Design review of a nanobody against NifZ

The target is nitrogen fixation protein NifZ from a Rhodocyclaceae bacterium.

Target sequence: MDESRFRIGEMVFASARILNDGGLPDLALDAVIAEAGSKGVVVRCGHLAELPDAEVFLVRFEDAGGTLGPPVGCLAEELASAPPA

Starting nanobody, numbered sequentially along the chain: EVQLVESGGGLVKPGGSLRLSCAASGFTISNKLLAWFRQAPGKEREFVSAIFSSGITYYADSVKGRFTISRDNAKNSLYLQMNSLRAEDTAVYYCAAGQGPFRGLEIDRDSFYWGQGTLVTVSS

This is the structural model for those sequences.
């Protein structure tokens, strides 16, 4: 059964720093998208067509001012249900 | 022109090792999802391993502990170290790369660039 690790609308936290790999064109390459512990919300979940066992999530992270950024591709291993210790 | 070119396949005895290489040209692999797939005669192509730009790796259960995926961004290359090879590992191995950066992923629309394949035969 395809039970996702996280659900749409769920609050999640970055497990480690997430950098722009060029997929967010309004940020410089290697700019920080989210620091470890940054809060975000899952807006989409699914699997890559050719990798059905690799769960992917689109997450909008809060910036320093609390504004949600654009959707960012994340793996389950990059997210946590609670802030990191 | 986008190309992925696999090499390193060949004939090896059970228990042996091979290292596959995949050289990319026409695009930079550093921000792409990279993967290895294989297809045995008469079977559908199956997932072997993937590596993401973050360094996170995935392995099919059948190869965990025996195969190691790695990348060298400076050489624009992907590798698969295959140890403890078994007859059931016999297949054509393909490298694959996501067409866009992972952070800008569009779940329903992304596809892969594919290499031509390299044959691995594990036989006595």
């Amino acid at each position: 059964m395809d039970e996702s690790r996280f659900r749409i609308g769920e609050m999640v936290f970055a497990s480690a720093r997430i950098l722009n790999d060029g997929g967010l064109p309004d940020l410089a390459l290697d700019a920080v998208i989210a620091e470890a512990g940054s809060k975000g919300v899952v807006v989409r979940c699914g699997h890559l067509a050719e990798l059905p066992d690799a769960e992917v999530f689109l997450v909008r992270f809060e910036d320093a001012g609390g504004t949600l950024g654009p959707p960012v591709g994340c793996l389950a291993e990059e997210l946590a249900s609670a802030p990191p210790a | 022109e986008v190309q992925l070119v696999e090499s390193g396949g060949g004939l090896v005895k059970p228990g042996g090792s091979l290292r596959l290489s995949c050289a990319a040209s026409g695009f930079t692999i550093s921000n792409k999802l990279l993967a290895w797939f294989r297809q045995a005669p008469g079977k559908e192509r199956e997932f072997v391993s993937a590596i993401f730009s973050s360094g996170i790796t995935y392995y099919a259960d059948s190869v965990k502990g025996r195969f190691t995926i790695s990348r060298d961004n400076a050489k624009n290359s992907l590798y698969l170290q295959m140890n403890s090879l078994r007859a059931e590992d016999t297949a054509v191995y393909y490298c694959a790369a996501g067409q866009g950066p992972f952070r800008g992923l569009e779940i329903d629309r992304d596809s892969f660039y594919w290499g031509q394949g390299t044959l691995v035969t594990v036989s006595s």

All structures and outcomes here are computed predictions, and none has been confirmed by experiment.

1. The first candidate makes the change R103W in the starting nanobody, the initial working design. In CDR3, R103 touches target I18, I33 and V72, hydrogen-bonds with D21 and G73, and forms a salt bridge with E78. The prediction for R103W: a far worse binder. The variant cannot be placed reliably on the target, so its contacts are unknown. A bulky, neutral ring probably cannot replace arginine's reach and charge. R103 stays.

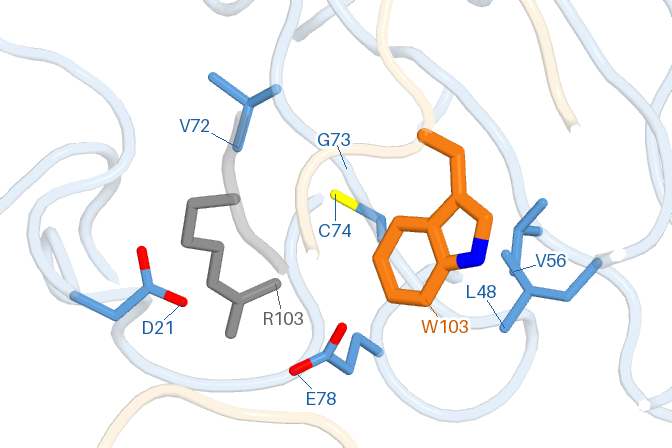
R103W laid onto the earlier design's pose, with the old side chain gray, the new one orange and target residues including D21, G73 and E78 blue. Throughout, dashed lines are the polar contacts of just the one model drawn; a bond that most other predictions lack is treated as absent in the text.

2. E106V replaces a CDR3 glutamate that has no lasting target contact. In this variant, predicted binding is about as strong as in the working design. Valine also stays clear of the target, which may explain the tie, while target L51 exchanges contact with binder F37 for binder A50. The change is not kept.

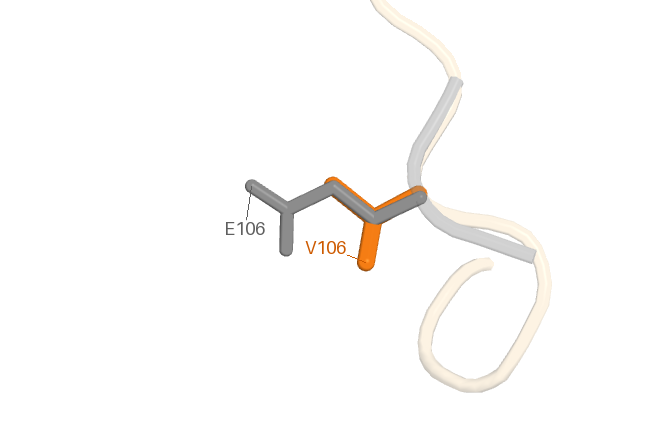
E106V, with no target residue near enough to be drawn.

3. F102T replaces a CDR3 ring lying against target V56, G73, C74 and L75. Assessed against the target, the variant shows a predicted loss in affinity. Threonine keeps the backbone hydrogen bond to target D21 but none of the packing, probably because it is too short to cover this largely nonpolar patch. F102 stays.

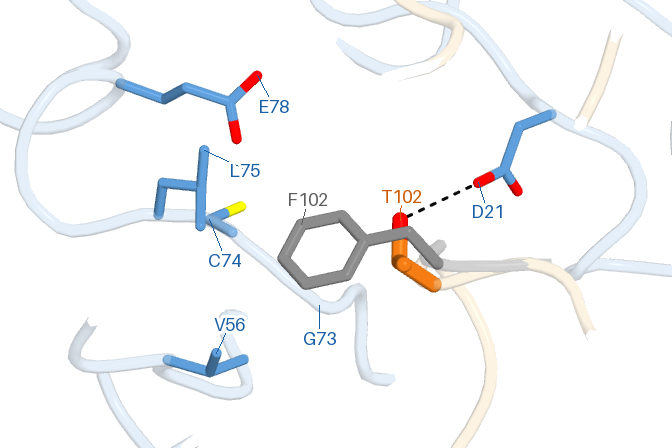
F102T with target D21, V56, G73, C74 and L75.

4. Y58H changes a CDR2 tyrosine that touches target A54 and E77 and hydrogen-bonds to the latter. If Y58H goes ahead, the working design is expected to be outperformed. Histidine keeps both interactions with E77 but leaves A54, while binder L105 reaches target L58 and binder D110 reaches target L48. The smaller polar ring may let the binder settle more favorably. Y58H is carried forward.

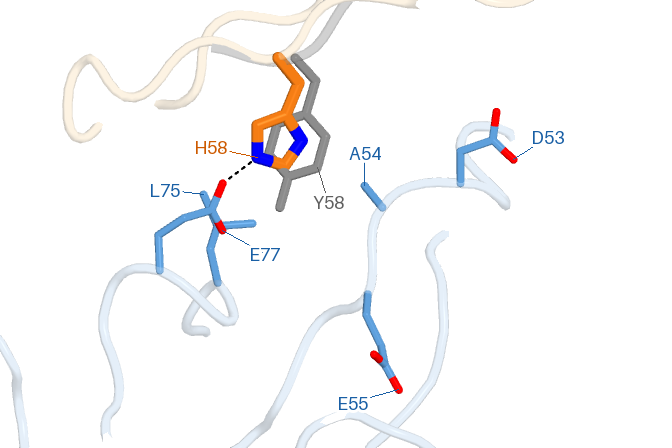
Y58H with target A54, L75 and E77.

5. Next comes S53R+L105S+R109S. Binder S53, in CDR2, hydrogen-bonds to target D21. In CDR3, L105 touches target L48, V56, L58 and G73, and R109 has no regular partner. Carrying these changes, the binder forms a weaker predicted interaction than the working design. R53 gains a salt bridge to target D30, but S105 only grazes target L58, and S109 target A49. Lost nonpolar packing may contribute, though the effects cannot be separated. None is kept.

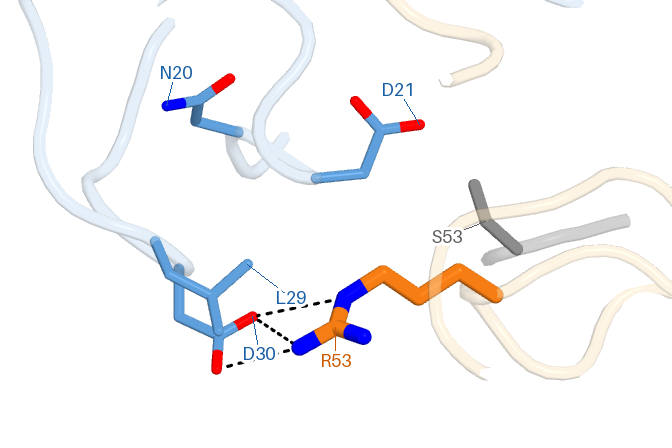
S53R with target N20, D21, L29 and D30.

6. S53R+L105S+F112Y repeats two of those changes and alters CDR3's F112, which touches target E50 and L51. With these in the binder, the prediction is likely parity with the working design. R53 again pairs with target D30, S105 makes little contact, and Y112 hydrogen-bonds to the backbone of target A49. That bond may offset losses, but this candidate also differs from the previous one in retaining binder R109. The set is dropped.

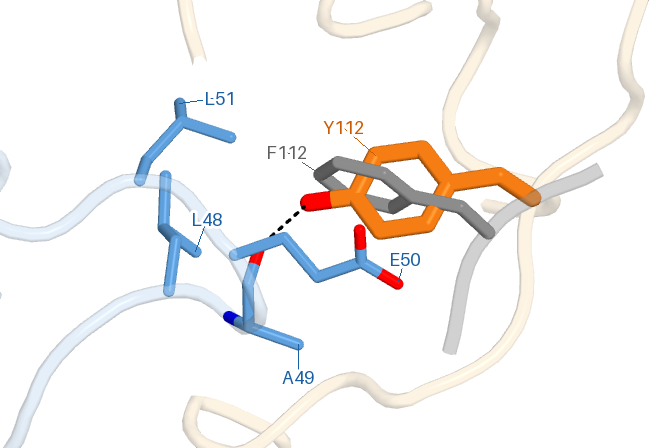
F112Y with target L48, A49, E50 and L51.

7. L105F enlarges the binder leucine that meets target L48, V56, L58 and G73. The prediction for L105F: essentially no change in binding. Phenylalanine retains only L48, and binder F102 loses contact with target G73 and C74. The thinner packing does not explain the tie. The working design is unchanged.

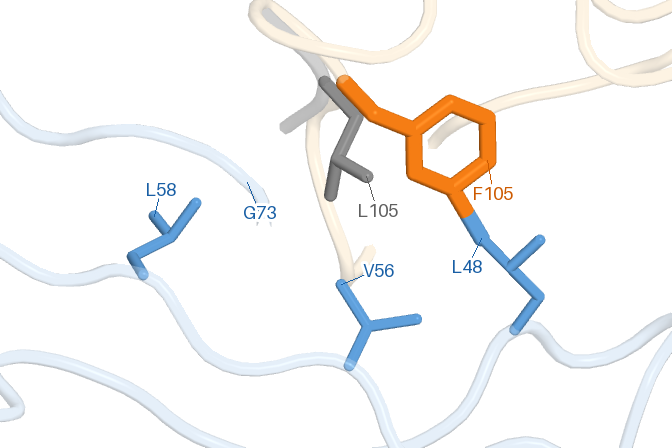
L105F with target L48, V56, L58 and G73.

8. D108A replaces the CDR3 aspartate that forms a salt bridge with target R44. In this variant, modelled binding is about as strong as in the working design. Alanine has no persistent contact, and binder L105 leaves target L58. The bridge apparently adds little, perhaps because water solvates the separate charges nearly as well. D108 stays.

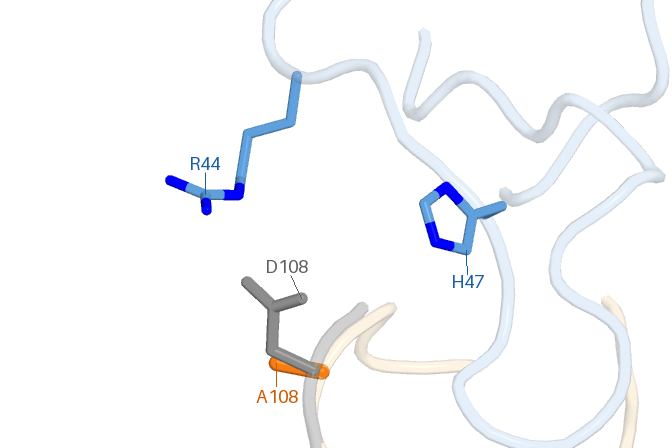
D108A with target R44 and H47.

9. P101Y changes a CDR3 proline resting on G22 and G23 in a target loop. Assessed against the target, the variant shows a predicted gain in affinity. Tyrosine covers both glycines and adds target D21, although binder N31 loses its hydrogen bond to that residue and binder W114 leaves target E50. Glycines leave the backbone accessible, which plausibly suits a broad, flat ring. P101Y is carried forward.

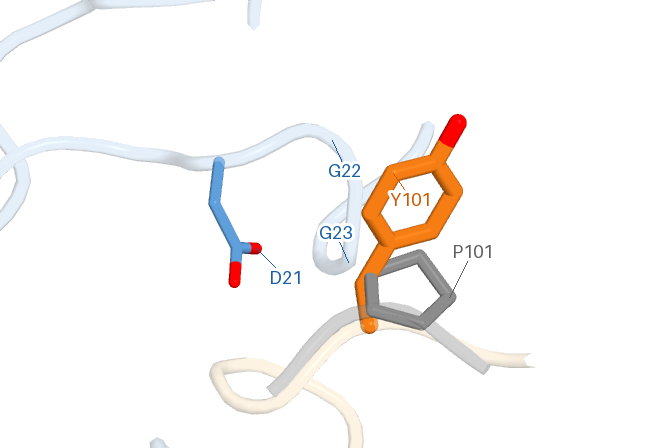
P101Y with target D21, G22 and G23.

10. S53A+L105T+F112M alters binder S53, which touches target D21; L105, which touches target L48, V56, L58 and G73; and F112, which touches target E50. If the set goes ahead, the working design is expected to remain the better binder. A53 only brushes D21, T105 shifts to target P71, and M112 keeps E50. Reduced packing at positions 53 and 105 may matter, but no single change can be blamed. None is kept.

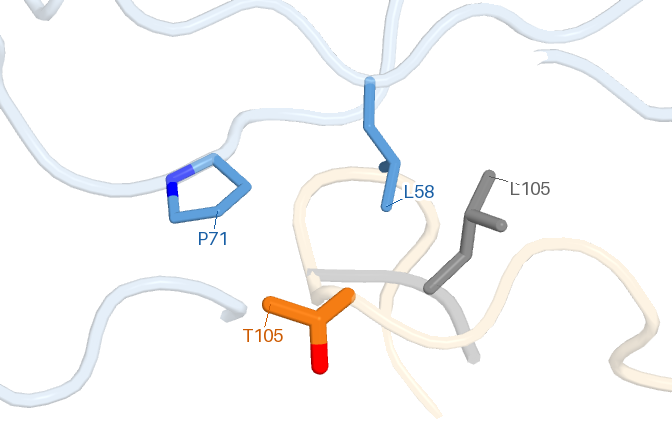
L105T with target L58 and P71, the old binder laid onto the new pose.

11. F52L replaces a CDR2 ring that sits against target L75. Carrying F52L, the binder forms a far weaker predicted interaction than the working design. Leucine still touches L75 and adds target E78, while binder I56 loses L75 and new hydrogen bonds appear elsewhere. These contacts hardly explain so large a loss, though the ring may help position CDR2. F52 stays.

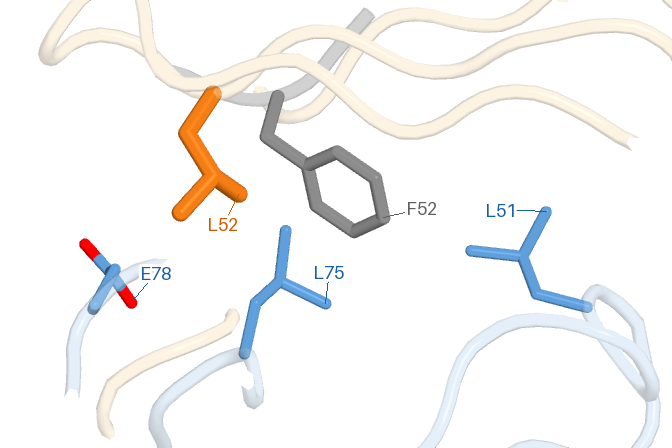
F52L with target L51, L75 and E78.

12. G98H adds a side chain at a CDR3 position with no stable target contact. With G98H, the nanobody is predicted to be a better binder than the working design. Histidine only skims target L48, and binder W114 regains target E50. So little direct contact suggests an indirect effect, perhaps a steadier loop once flexible glycine is replaced. G98H is carried forward.

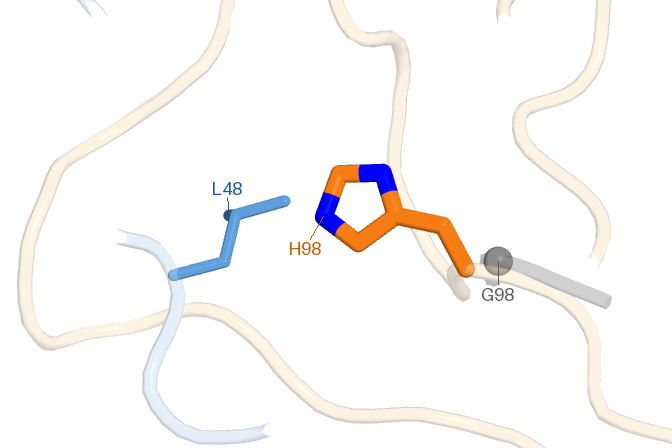
G98H with target L48.

13. F102T is tried in the updated working design, where the ring still covers target V56, G73, C74 and L75. The prediction for F102T: a far worse binder. Again threonine retains only the backbone hydrogen bond to target D21. The changes adopted since the earlier attempt apparently cannot substitute for the ring's packing. F102 stays.

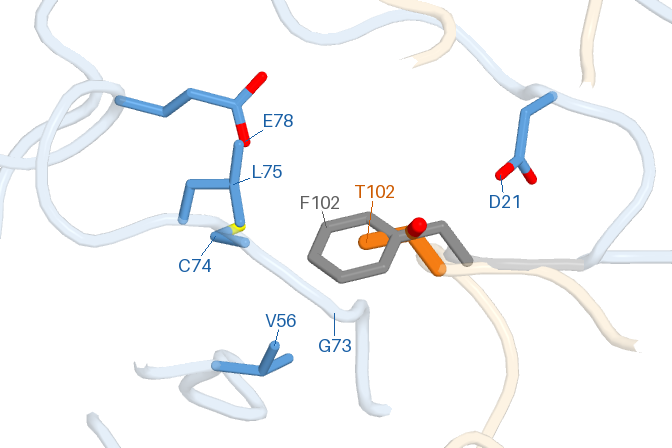
F102T with target D21, V56, G73, C74 and L75.

14. Y101G removes the binder side chain lying over target D21, G22 and G23. In this variant, computed binding is far weaker than in the working design. Glycine scarcely reaches D21 and G23. Together with the proline comparison, this suggests that covering the target loop matters, and added flexibility may also cost something. Y101 stays.

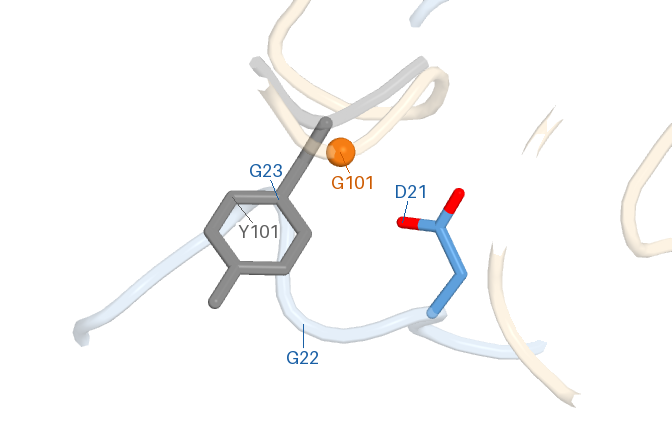
Y101G with target D21, G22 and G23.

15. S53R, now alone, replaces the binder serine touching target D21. Assessed against the target, the variant shows a predicted loss in affinity. Arginine keeps D21 and forms a salt bridge with target D30, while binder N31 loses D21. The bridge may not repay the cost of confining a long, charged side chain. S53 stays.

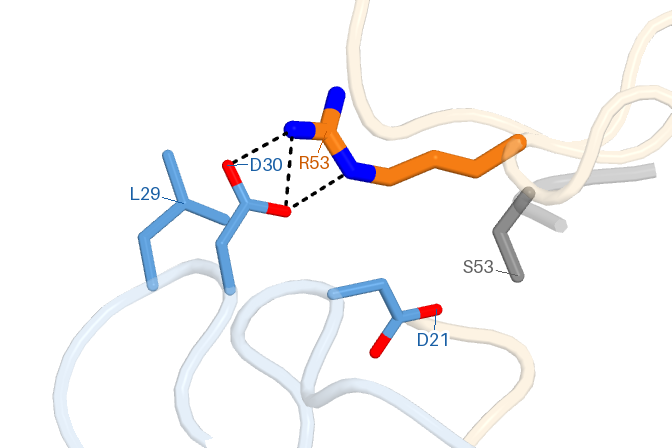
S53R with target D21, L29 and D30.

16. F112R puts a positive charge where the binder's ring meets target E50 and L51. If F112R goes ahead, the working design is expected to remain the better binder. Arginine forms a salt bridge with E50 and a hydrogen bond to the backbone of target A49. However, both it and binder L33 lose L51, and binder W114 leaves E50. The lost packing probably outweighs the polar gains. F112 stays.

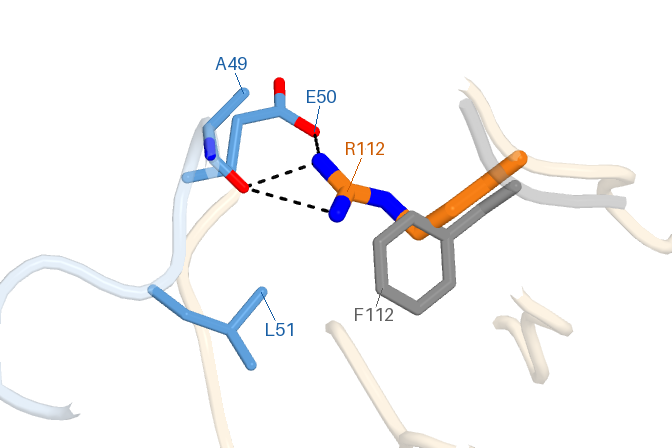
F112R with target A49, E50 and L51.

17. L105V+E106N+R109S alters CDR3, where L105 now touches target L48 and V56, and binder E106 and R109 have no consistent contacts. Carrying these changes, the binder forms a stronger predicted interaction than the working design. V105 keeps L48, N106 grazes it, and S109 stays clear of the target. Binder S111 gains a hydrogen bond to target E50 and binder F112 reaches L48, while binder D110 and W114 lose their contacts. CDR3 may sit better as a whole, but no single change can be credited. All three are carried forward.

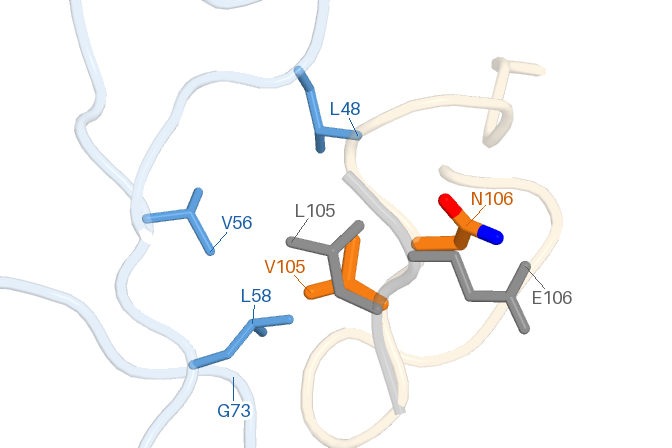
L105V+E106N with target L48, V56, L58 and G73.

The best design overall carries Y58H+G98H+P101Y+L105V+E106N+R109S. It is predicted to bind far better than the starting nanobody, and its interface is modelled with confidence.

Final sequence: EVQLVESGGGLVKPGGSLRLSCAASGFTISNKLLAWFRQAPGKEREFVSAIFSSGITHYADSVKGRFTISRDNAKNSLYLQMNSLRAEDTAVYYCAAHQGYFRGVNIDSDSFYWGQGTLVTVSS

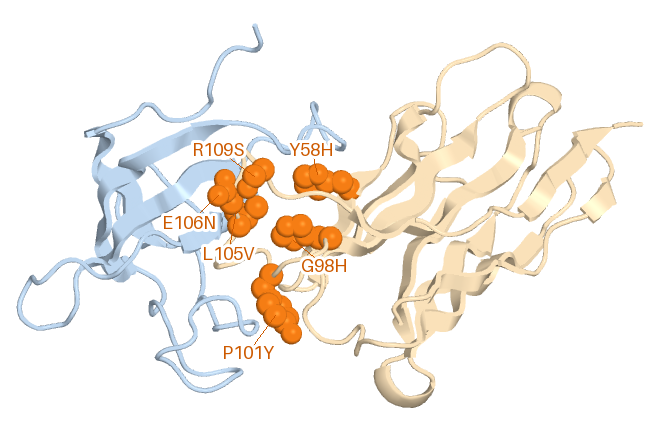
The whole final complex, with the target pale blue, the binder pale orange and the side chains that differ from the start as orange spheres.

The predictions favor a binder built around three consecutive CDR3 residues. Y101 lays a broad ring over the target's D21 to G23 loop, F102 covers target V56, G73, C74 and L75, and R103 supplies a long, positive side chain that reaches the backbone of target G73 and the charge of E78. In CDR2, they favor aromatic F52 against target L75, serine over arginine at 53, and histidine over tyrosine at 58, hydrogen-bonded to target E77. A ring at binder 112 appears to suit the target's L48 to L51 loop, and histidine is preferred to glycine at 98.

Binder positions 105, 106 and 108 each tolerate a single change, and V105, N106 and S109 are favored only as a set. The predictions argue against stripping the ring from 101 or 102, putting leucine at 52 or placing tryptophan at 103. They also argue against adding arginine at 53 or 112 just to pair with a nearby acid: both salt bridges form in the models, yet each change alone lowers predicted affinity.